The target is phosphoribosylformylglycinamidine synthase subunit PurS from Cyanobacteriota; the sequence shown may be a single domain of it.

Target sequence: MSQKFNSRVYVTLRPSVLDTAGTAVESGLHQLGYQGVENVRIGKYIELSITAANKEEADQQLHAMCDQLLANPVIENYCFELIPVEE

Starting antibody, heavy and light variable domains, each numbered sequentially along its own chain: VH: QVQLVQSGAEVKKPGASVKVSCKASGYTSKKSLFSWVRQAPGQGIEWMGWIDPDGTITNYAQKVQGRVTMTTDRSTSTAYMDLRSLRSDDTAVYYCARDESYKSSSYISLELMGVWGQGTTVTVSS VL: DVVMTQSPLSLPVTLGQPASISCRSSQSLVDFFGYTELNWFQQRPGQSPRRLIYKGSNRASGVPDRFSGSGSGTDFTLKISRVEAEDVGFYYCMQDMYDQITFGGGTKVEIK

Backbone model:
Amino acid sequence: MSQKFNSRVYVTLRPSVLDTAGTAVESGLHQLGYQGVENVRIGKYIELSITAANKEEADQQLHAMCDQLLANPVIENYCFELIPVEE
Amino acid sequence: QVQLVQSGAEVKKPGASVKVSCKASGYTSKKSLFSWVRQAPGQGIEWMGWIDPDGTITNYAQKVQGRVTMTTDRSTSTAYMDLRSLRSDDTAVYYCARDESYKSSSYISLELMGVWGQGTTVTVSS
Amino acid sequence: DVVMTQSPLSLPVTLGQPASISCRSSQSLVDFFGYTELNWFQQRPGQSPRRLIYKGSNRASGVPDRFSGSGSGTDFTLKISRVEAEDVGFYYCMQDMYDQITFGGGTKVEIK
């Protein structure tokens, strides 16, 4: 029997990787007067649904999709949520 | 079975340059950083920088910025570290290392310097 | 740059006894998600370094369970519950929280 899962995927740069887009946003916020803002980091949020036999299989598929496409495996970390969809 | 094999020992005079190679084998993925560190005789470990496997993103340690260039050859899975204007205090064992990943349920952890080369001794003397 | 301070510099130990190595950072190593970006490496005499611990407390693949890491924020400890002869060598902490990667100065573990 197969089951549908909704997933939220969070992709962020590794902490030690410089985030030039985040640095630019931080500078812009400082120019707008928000001097207390620091450590701005920009990532990706991806929503998707998958069908798999069980949650373990869905987890394995999400890891593969992240490794192959959804994240840059050199400089980005990822985590995700899997939520069963009741039919 | 990931292996990193570095080029052989070098003896250089002050003012010269050295280029150390690091060839990765046994990887099924070309998706990890090459990191470079060095260790002077009787001293601790000093980070020099890293480069992505496509050679497009680098990060150098401030101490060697301007004297170091890191490159890659994707077709041979080889990284290179070129250190210019050598001084006697550049005498060290130079190591390359590559990332290691640890997967758990719904999460991946990318960790610098999981697999290390054998080291390359560079001696700078007049 | 983040300064990583290790103590002791030299740690003479007795076989079969516990050992403890301290590492302190000049800045917090906790990332936005609460993970600790602190690593421990071992360098046996004449060998390349190898990872023992990642993310403050997780053992790397193939590392015996007698090694454990702990700590929070800026104060970290590596423990060896029962020292074996093969544990002789240097131990280094390293932070990868910031773009300038820094190592501690090292701790030499030797048998009394």

Everything below is computed, not measured: the structures are models, and a score from a structure predictor, not a lab assay, decides whether a mutation counts as helping or hurting.

## Heavy Ile57 and Ser106, light Asp99

Should I expect heavy isoleucine 57 to tyrosine, heavy serine 106 to arginine and light aspartate 99 to serine, made together, to boost binding?

Result: No, expect a decline; the candidate is predicted to bind worse than the parent, which stays in place.

In the parent, Ser106 in CDR-H3 does much of the work. It hydrogen-bonds to the target's Asp59 through both backbone and side chain, pairs backbone to backbone with target Phe80, and rests against that phenylalanine. Ile57 (CDR-H2) only grazes target Ile75, and light Asp99 (CDR-L3) only grazes target Ser16. The model offers no trustworthy placement for the new side chains, so their contacts are unknown. One inference is size: arginine is far bulkier than the serine it replaces in a well-used spot. The three changes can't be separated.

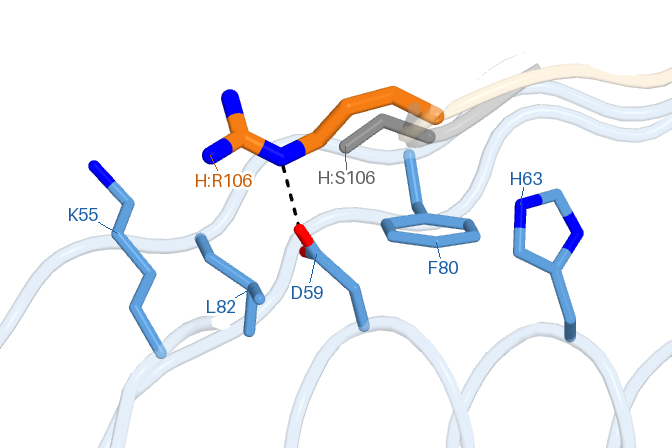
Heavy serine 106 to arginine, old side chain in gray and new one in orange, with target residues Lys55, Asp59, His63, Phe80 and Leu82 in blue. Throughout, dashed lines are the polar contacts of just the one model drawn; a bond that most other predictions lack is treated as absent in the text.

## Heavy Leu33, Asp99 and Tyr107

Kindly let me know what you would expect heavy leucine 33 to tyrosine, aspartate 99 to asparagine and tyrosine 107 to proline to do to the strength of binding, if anything.

Result: Probably weaken it, according to the prediction. The starting design remains the parent.

Leu33 in CDR-H1 lies against target Val74. Asp99, at the start of CDR-H3, forms a salt bridge with target Arg14. Tyr107, further along that loop, has only light contact with target His63, Tyr78 and Cys79. Again the variant's pose is too uncertain to read new contacts from. A plausible factor is charge: asparagine has none, so it can't keep a salt bridge with Arg14. How much the other two mutations contribute is unknown.

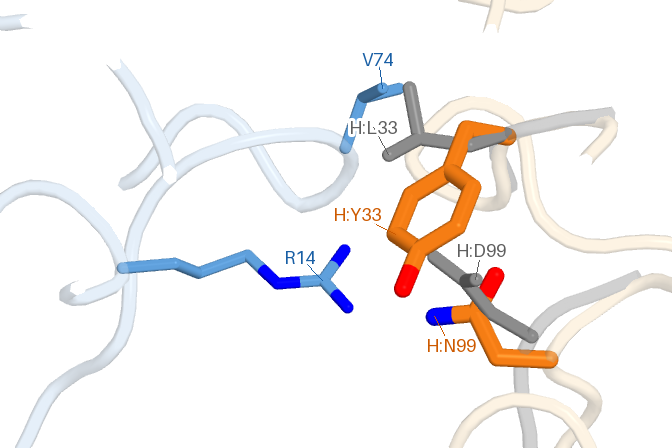
Heavy leucine 33 to tyrosine and aspartate 99 to asparagine, laid onto the earlier design's pose, with target Arg14 and Val74.

## Heavy Ile108

Does heavy isoleucine 108 to lysine hurt the binder's binding?

Result: No, it helps; predicted binding improves, and this candidate becomes the new parent.

Ile108 sits in CDR-H3, where it packs against target Tyr78 and shares a backbone-to-backbone hydrogen bond with it. Lys108 keeps both contacts and adds a salt bridge to target Asp67. Nearby, heavy Leu110 now reaches target Val74, and its backbone hydrogen-bonds to target Asn77. With only one mutation made, the gain belongs to it. The likely reason is charge: a positive lysine suits a negative aspartate.

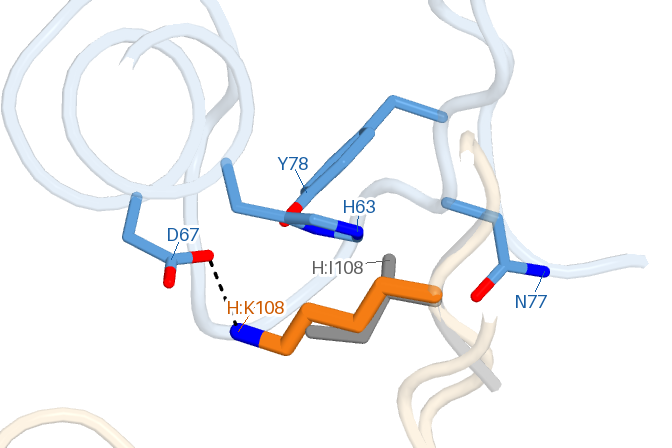
Heavy isoleucine 108 to lysine, with target His63, Asp67, Asn77 and Tyr78.

## Heavy Lys103 and Lys108, light Phe33

Would you keep the variant with heavy lysine 103 to isoleucine, heavy lysine 108 to leucine and light phenylalanine 33 to glutamine, or drop it?

Result: Drop it; predicted binding suffers, and the parent keeps Lys108.

Both lysines, in CDR-H3, hold salt bridges to target Asp67. Their replacements keep the packing, Ile103 on target His63 and Leu108 on target Tyr78, but neither can bridge to the aspartate. In CDR-L1, Phe33 packs on target Thr12, while Gln33 scarcely meets it. Leu110 also loses target Val74, although Ser106 gains a backbone hydrogen bond to target His63. Losing two positive charges beside Asp67 probably matters, though the trio was only tested together.

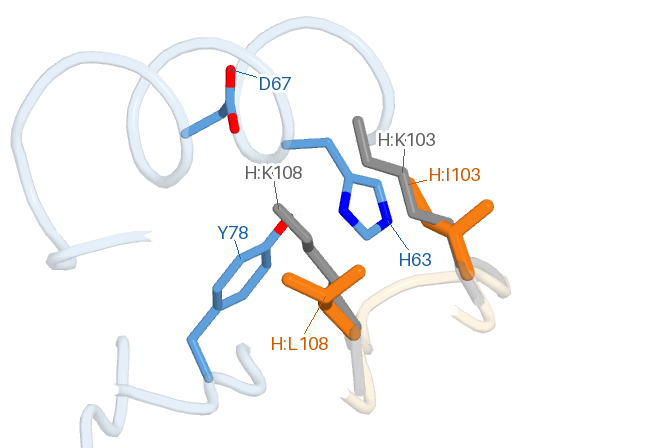
Heavy lysine 108 to leucine and lysine 103 to isoleucine, with target His63, Asp67 and Tyr78.

## Light Met97

What consequence does light methionine 97 to tryptophan have for the binding of the binder to the target?

Result: Binding is predicted to become weaker, so the parent is unchanged.

Met97, in CDR-L3, just brushes target Pro15 and Ser16. Trp97 packs properly on Pro15, and light Ile101 settles on Ser16. Looked at locally, that's an improvement. Across the interface, however, heavy Leu110 loses its contact with target Val74. Perhaps the bulk of tryptophan costs more elsewhere than it earns on Pro15.

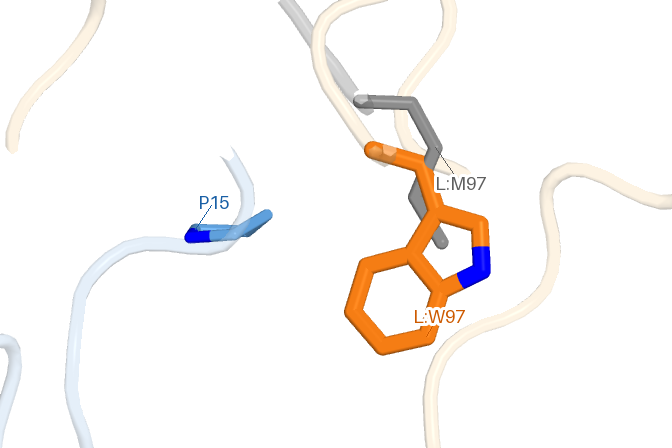
Light methionine 97 to tryptophan, with target Pro15.

## Heavy Trp50

Should I expect heavy tryptophan 50 to tyrosine to boost binding?

Result: No, expect a decline in predicted binding. The parent holds its place.

Trp50, in CDR-H2, packs on target Val17. Tyr50 gives that up for a side-chain hydrogen bond to the backbone of target Ser16. Other contacts appear too: heavy Ile57 on target Ile75, light Asp99 on target Leu18 and light Ile101 on target Ser16. On paper that looks like a richer interface, so the contacts don't account for the drop. One possibility is that the larger, greasier tryptophan suits Val17 better.

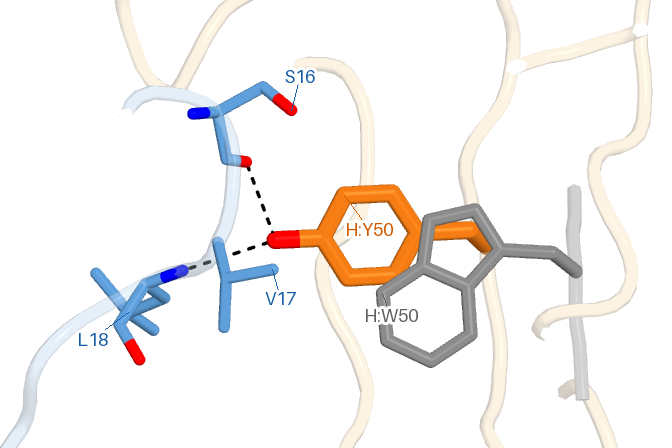
Heavy tryptophan 50 to tyrosine, with target Ser16, Val17 and Leu18.

## Heavy Lys103 and Ser105

Kindly let me know what you would expect heavy lysine 103 to arginine and serine 105 to arginine to do to the strength of binding, if anything.

Result: Probably weaken it, by the model's estimate; the parent carries on.

Both residues are in CDR-H3. Arg103 preserves what Lys103 had, packing on target His63 and a salt bridge to target Asp67. Ser105 hydrogen-bonds to target Asp59; Arg105 makes a salt bridge there instead, packs on it, and adds a backbone hydrogen bond to His63, but lies close to the like-charged target Lys55. Meanwhile Ser106 loses both its hydrogen bonds to Asp59. The new salt bridge may simply be paid for with those older bonds to the same residue. Which arginine is responsible remains open.

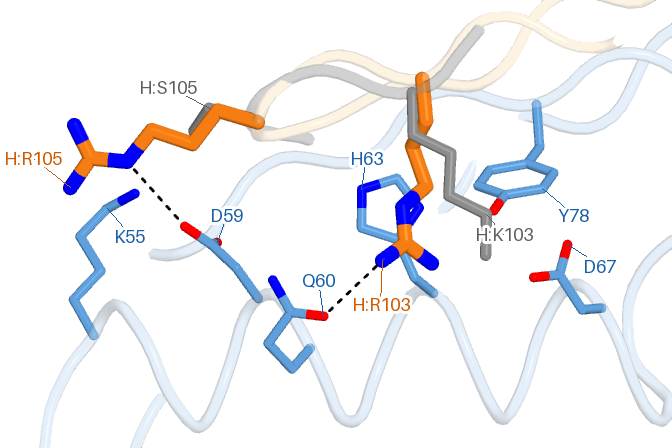
Heavy serine 105 to arginine and lysine 103 to arginine, with target Lys55, Asp59, Gln60, His63, Asp67 and Tyr78.

## Heavy Leu110

Does heavy leucine 110 to tyrosine hurt the binder's binding?

Result: Yes, it is predicted to hurt binding, and Leu110 stays in the parent.

Leu110, late in CDR-H3, packs on target Arg14 and Val74, with a backbone hydrogen bond to target Asn77. Tyr110 still packs on Arg14 but swaps Val74 for target Pro73, and its backbone now bonds to Arg14 rather than Asn77. Heavy Lys103 also loses its salt bridge to target Asp67, while heavy Ile57 gains target Ile75. Leucine, smaller and wholly nonpolar, is probably the better match for Val74.

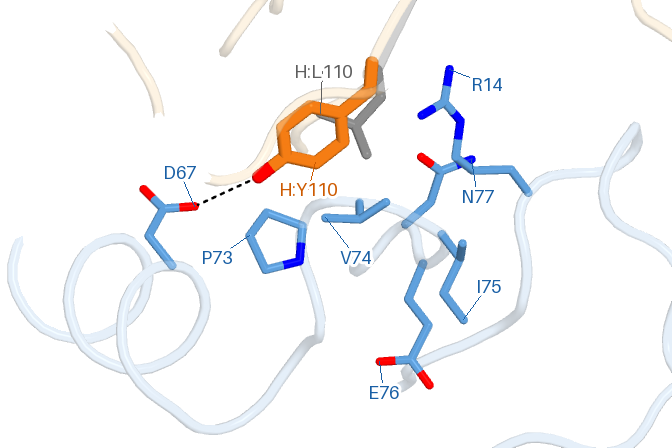
Heavy leucine 110 to tyrosine, with target Arg14, Asp67, Pro73, Val74, Ile75, Glu76 and Asn77.

## Heavy Lys31 and Tyr107, light Asp96

Would you keep the variant with heavy lysine 31 to methionine, heavy tyrosine 107 to serine and light aspartate 96 to glutamate, or drop it?

Result: Keep it; predicted binding improves, and all three mutations pass into the new parent.

Met31, in CDR-H1, packs on target Pro73 just as Lys31 did. In CDR-H3, Tyr107 made only glancing contacts, whereas Ser107 packs on target Cys79. Glu96, in CDR-L3, touches target Pro15 and Ser16 as lightly as Asp96 did, and now Arg14 as well. Ser105 and Ser106 lose their hydrogen bonds to target Asp59, but the backbone of Ser105 bonds to target His63 and Leu110 reaches target Ile75. Serine's small size may let the loop sit better against Cys79. No single mutation can claim the gain.

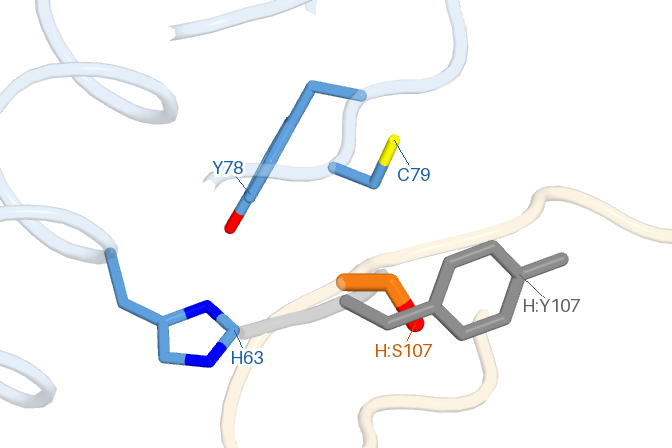
Heavy tyrosine 107 to serine, with target His63, Tyr78 and Cys79.

## Heavy Leu112, light Met97 and Asp99

What consequence do heavy leucine 112 to asparagine, light methionine 97 to arginine and light aspartate 99 to asparagine have for the binding of the binder to the target?

Result: Binding is predicted to become weaker; the parent is retained.

Light Asn99 looks productive: it pairs backbone to backbone with target Pro15, and its side chain packs on target Leu18 and hydrogen-bonds to that residue's backbone. Asn112, in CDR-H3, brushes target Arg14 and Ser16 as Leu112 did, and Arg97 barely meets Pro15. Elsewhere, Ser105 loses its backbone bond to target His63 and Leu110 loses target Ile75, against new contacts from heavy Leu33, Trp50 and Ile57. The tally doesn't explain the result, nor say which mutation is to blame.

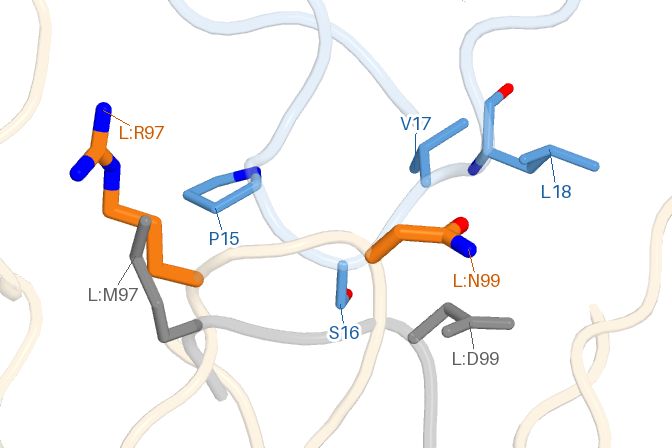
Light aspartate 99 to asparagine and methionine 97 to arginine, with target Pro15, Ser16, Val17 and Leu18.

## Light Met97, in the newer parent

Should I expect light methionine 97 to tryptophan to boost binding in this changed background?

Result: No, expect a decline, the model says. The parent keeps Met97.

Trp97 again exchanges a light touch on target Pro15 and Ser16 for real packing on Pro15. Again heavy Leu110 pays, this time losing target Ile75. As before, the likeliest culprit is tryptophan's bulk.

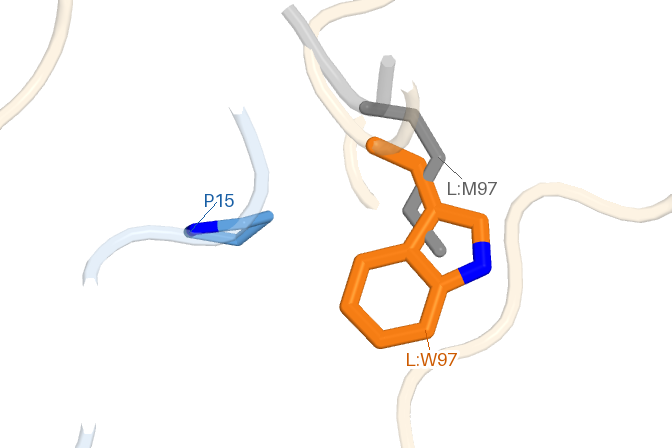
Light methionine 97 to tryptophan in the newer parent, with target Pro15.

## Heavy Ser105, light Asp99

Kindly let me know what you would expect heavy serine 105 to arginine and light aspartate 99 to glutamate to do to the strength of binding, if anything.

Result: Probably strengthen it, on the computed score; both mutations enter the new parent.

In this parent, Ser105 offers only its backbone hydrogen bond to target His63. Arg105 keeps that and adds a salt bridge to target Asp59, despite lying near target Lys55. Here there are no Ser106 bonds to Asp59 left to sacrifice. Light Glu99 packs on target Leu18, where Asp99 merely skimmed Ser16. Opposite charges at Asp59 probably help, but the two mutations share the credit.

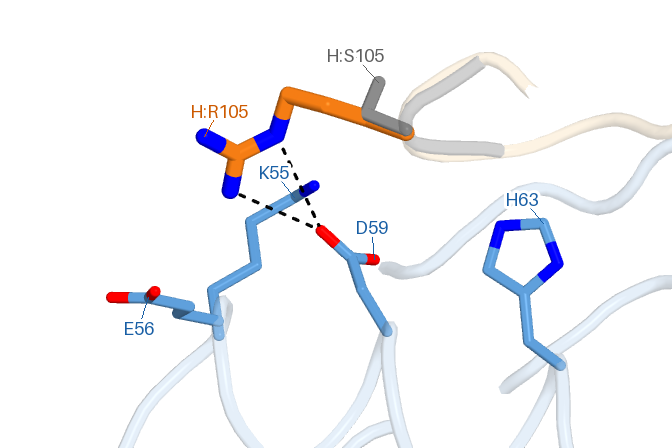
Heavy serine 105 to arginine, with target Lys55, Glu56, Asp59 and His63.

## Heavy Leu110, light Met97

Does pairing heavy leucine 110 to histidine with light methionine 97 to tryptophan hurt the binder's binding?

Result: Yes, predicted binding gets worse, and the parent stands.

His110 keeps target Arg14 and the backbone bond to Asn77, and its side chain hydrogen-bonds to the backbone of target Pro73. It gives up target Val74 and Ile75. Trp97 packs on target Pro15, yet light Glu37 loses that same proline and heavy Lys103 loses its salt bridge to target Asp67. Heavy Leu33 and Trp50 gain contacts with Arg14 and Ser16. Histidine is more polar than leucine, a likely handicap beside Val74 and Ile75, though Trp97 may share the blame.

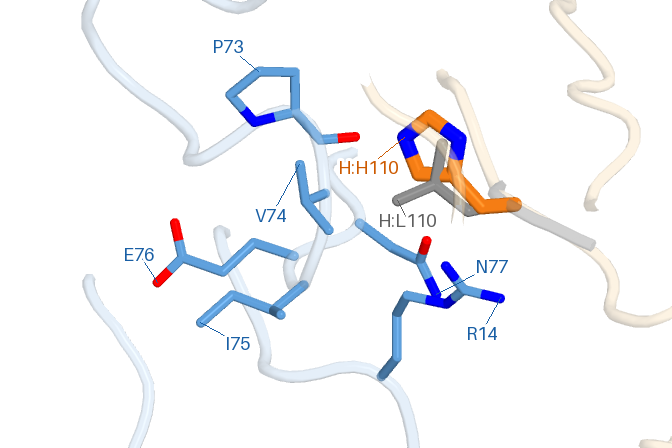
Heavy leucine 110 to histidine, with target Arg14, Pro73, Val74, Ile75, Glu76 and Asn77.

## Light Phe33

Would you keep the light phenylalanine 33 to leucine variant or drop it?

Result: Either way; predicted binding doesn't shift, and the parent goes on with Phe33.

Phe33 packs on target Thr12 from CDR-L1. The smaller Leu33 has no lasting contact with the target. Since the loss goes unnoticed in the score, this contact probably contributes little.

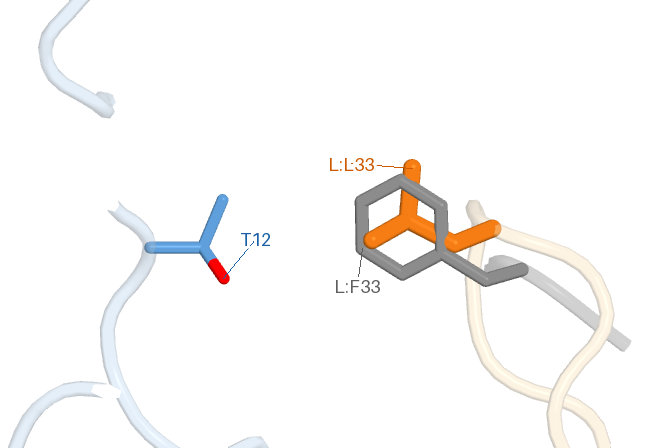
Light phenylalanine 33 to leucine, with target Thr12.

## Heavy Ile57 and Lys103, light Met97

What consequence do heavy isoleucine 57 to phenylalanine, heavy lysine 103 to arginine and light methionine 97 to tryptophan have for the binding of the binder to the target?

Result: Binding is predicted to become weaker, leaving the parent as it was.

Each new side chain gains something. Phe57 packs on target Ile75, Arg103 adds hydrogen bonds to target His63 and Tyr78 while keeping its salt bridge to Asp67, and Trp97 packs on target Pro15. Against that, Leu110 loses Ile75, light Phe33 loses Thr12 and light Glu37 loses Pro15. The added bulk may disturb neighboring contacts, but the trial can't say which mutation does so.

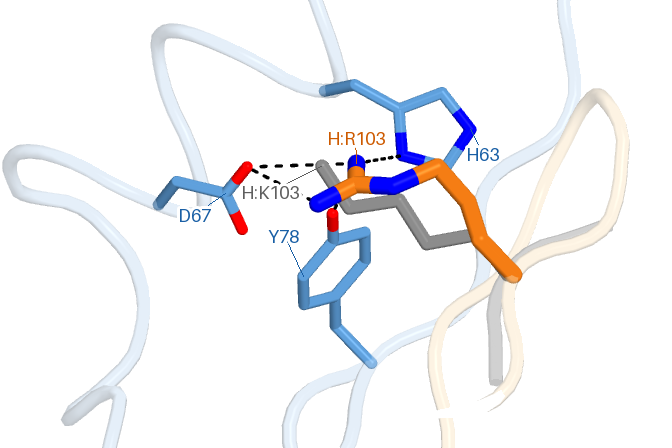
Heavy lysine 103 to arginine, with target His63, Asp67 and Tyr78.

## The final design

The best design is the parent from the heavy Arg105 and light Glu99 candidate. It also carries heavy Met31, Ser107 and Lys108 and light Glu96, and is predicted to bind far better than the start.

Final antibody, heavy and light variable domains: VH: QVQLVQSGAEVKKPGASVKVSCKASGYTSKMSLFSWVRQAPGQGIEWMGWIDPDGTITNYAQKVQGRVTMTTDRSTSTAYMDLRSLRSDDTAVYYCARDESYKSRSSKSLELMGVWGQGTTVTVSS VL: DVVMTQSPLSLPVTLGQPASISCRSSQSLVDFFGYTELNWFQQRPGQSPRRLIYKGSNRASGVPDRFSGSGSGTDFTLKISRVEAEDVGFYYCMQEMYEQITFGGGTKVEIK

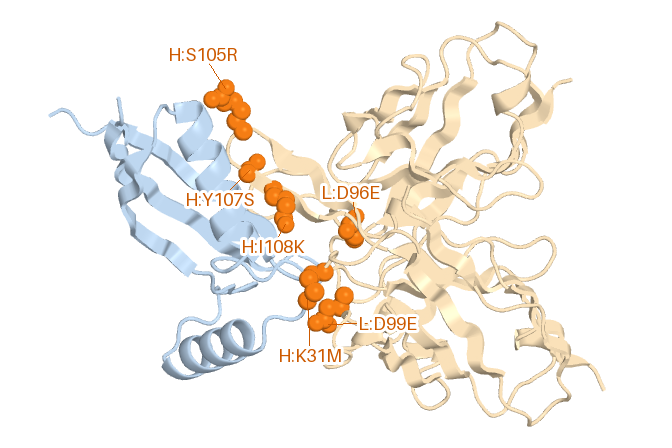
The whole final complex, target in pale blue and binder in pale orange, with side chains that differ from the start as orange spheres.

## What this target wants from a binder

The predictions favor a CDR-H3 that brings positive charge to the target's acidic residues. Lys108 facing Asp67 is the clearest case, since it was tested alone. Lys103 faces the same aspartate; arginine there appears only in weaker combinations, so lysine is the safer choice. Arg105 facing Asp59 is favored in the later background but not the earlier one, so its value seems to depend on context. Heavy Asp99 supplies the opposite charge for Arg14.

Position 110 calls for a compact, nonpolar side chain against Val74 and Ile75: leucine outranks tyrosine directly, and histidine in combination. Heavy Trp50 is also best left alone. Small serines at 106 and 107 fit the stretch from Cys79 to Phe80, though both were tested only alongside other changes.

On the light chain, Glu99 against Leu18 is promising but unproven by itself, and position 33 tolerates leucine. Avoid tryptophan at position 97: it packs on Pro15 every time and is predicted to weaken binding every time, including twice alone. That is the broader lesson here: a new local contact is worth little if it costs contacts elsewhere.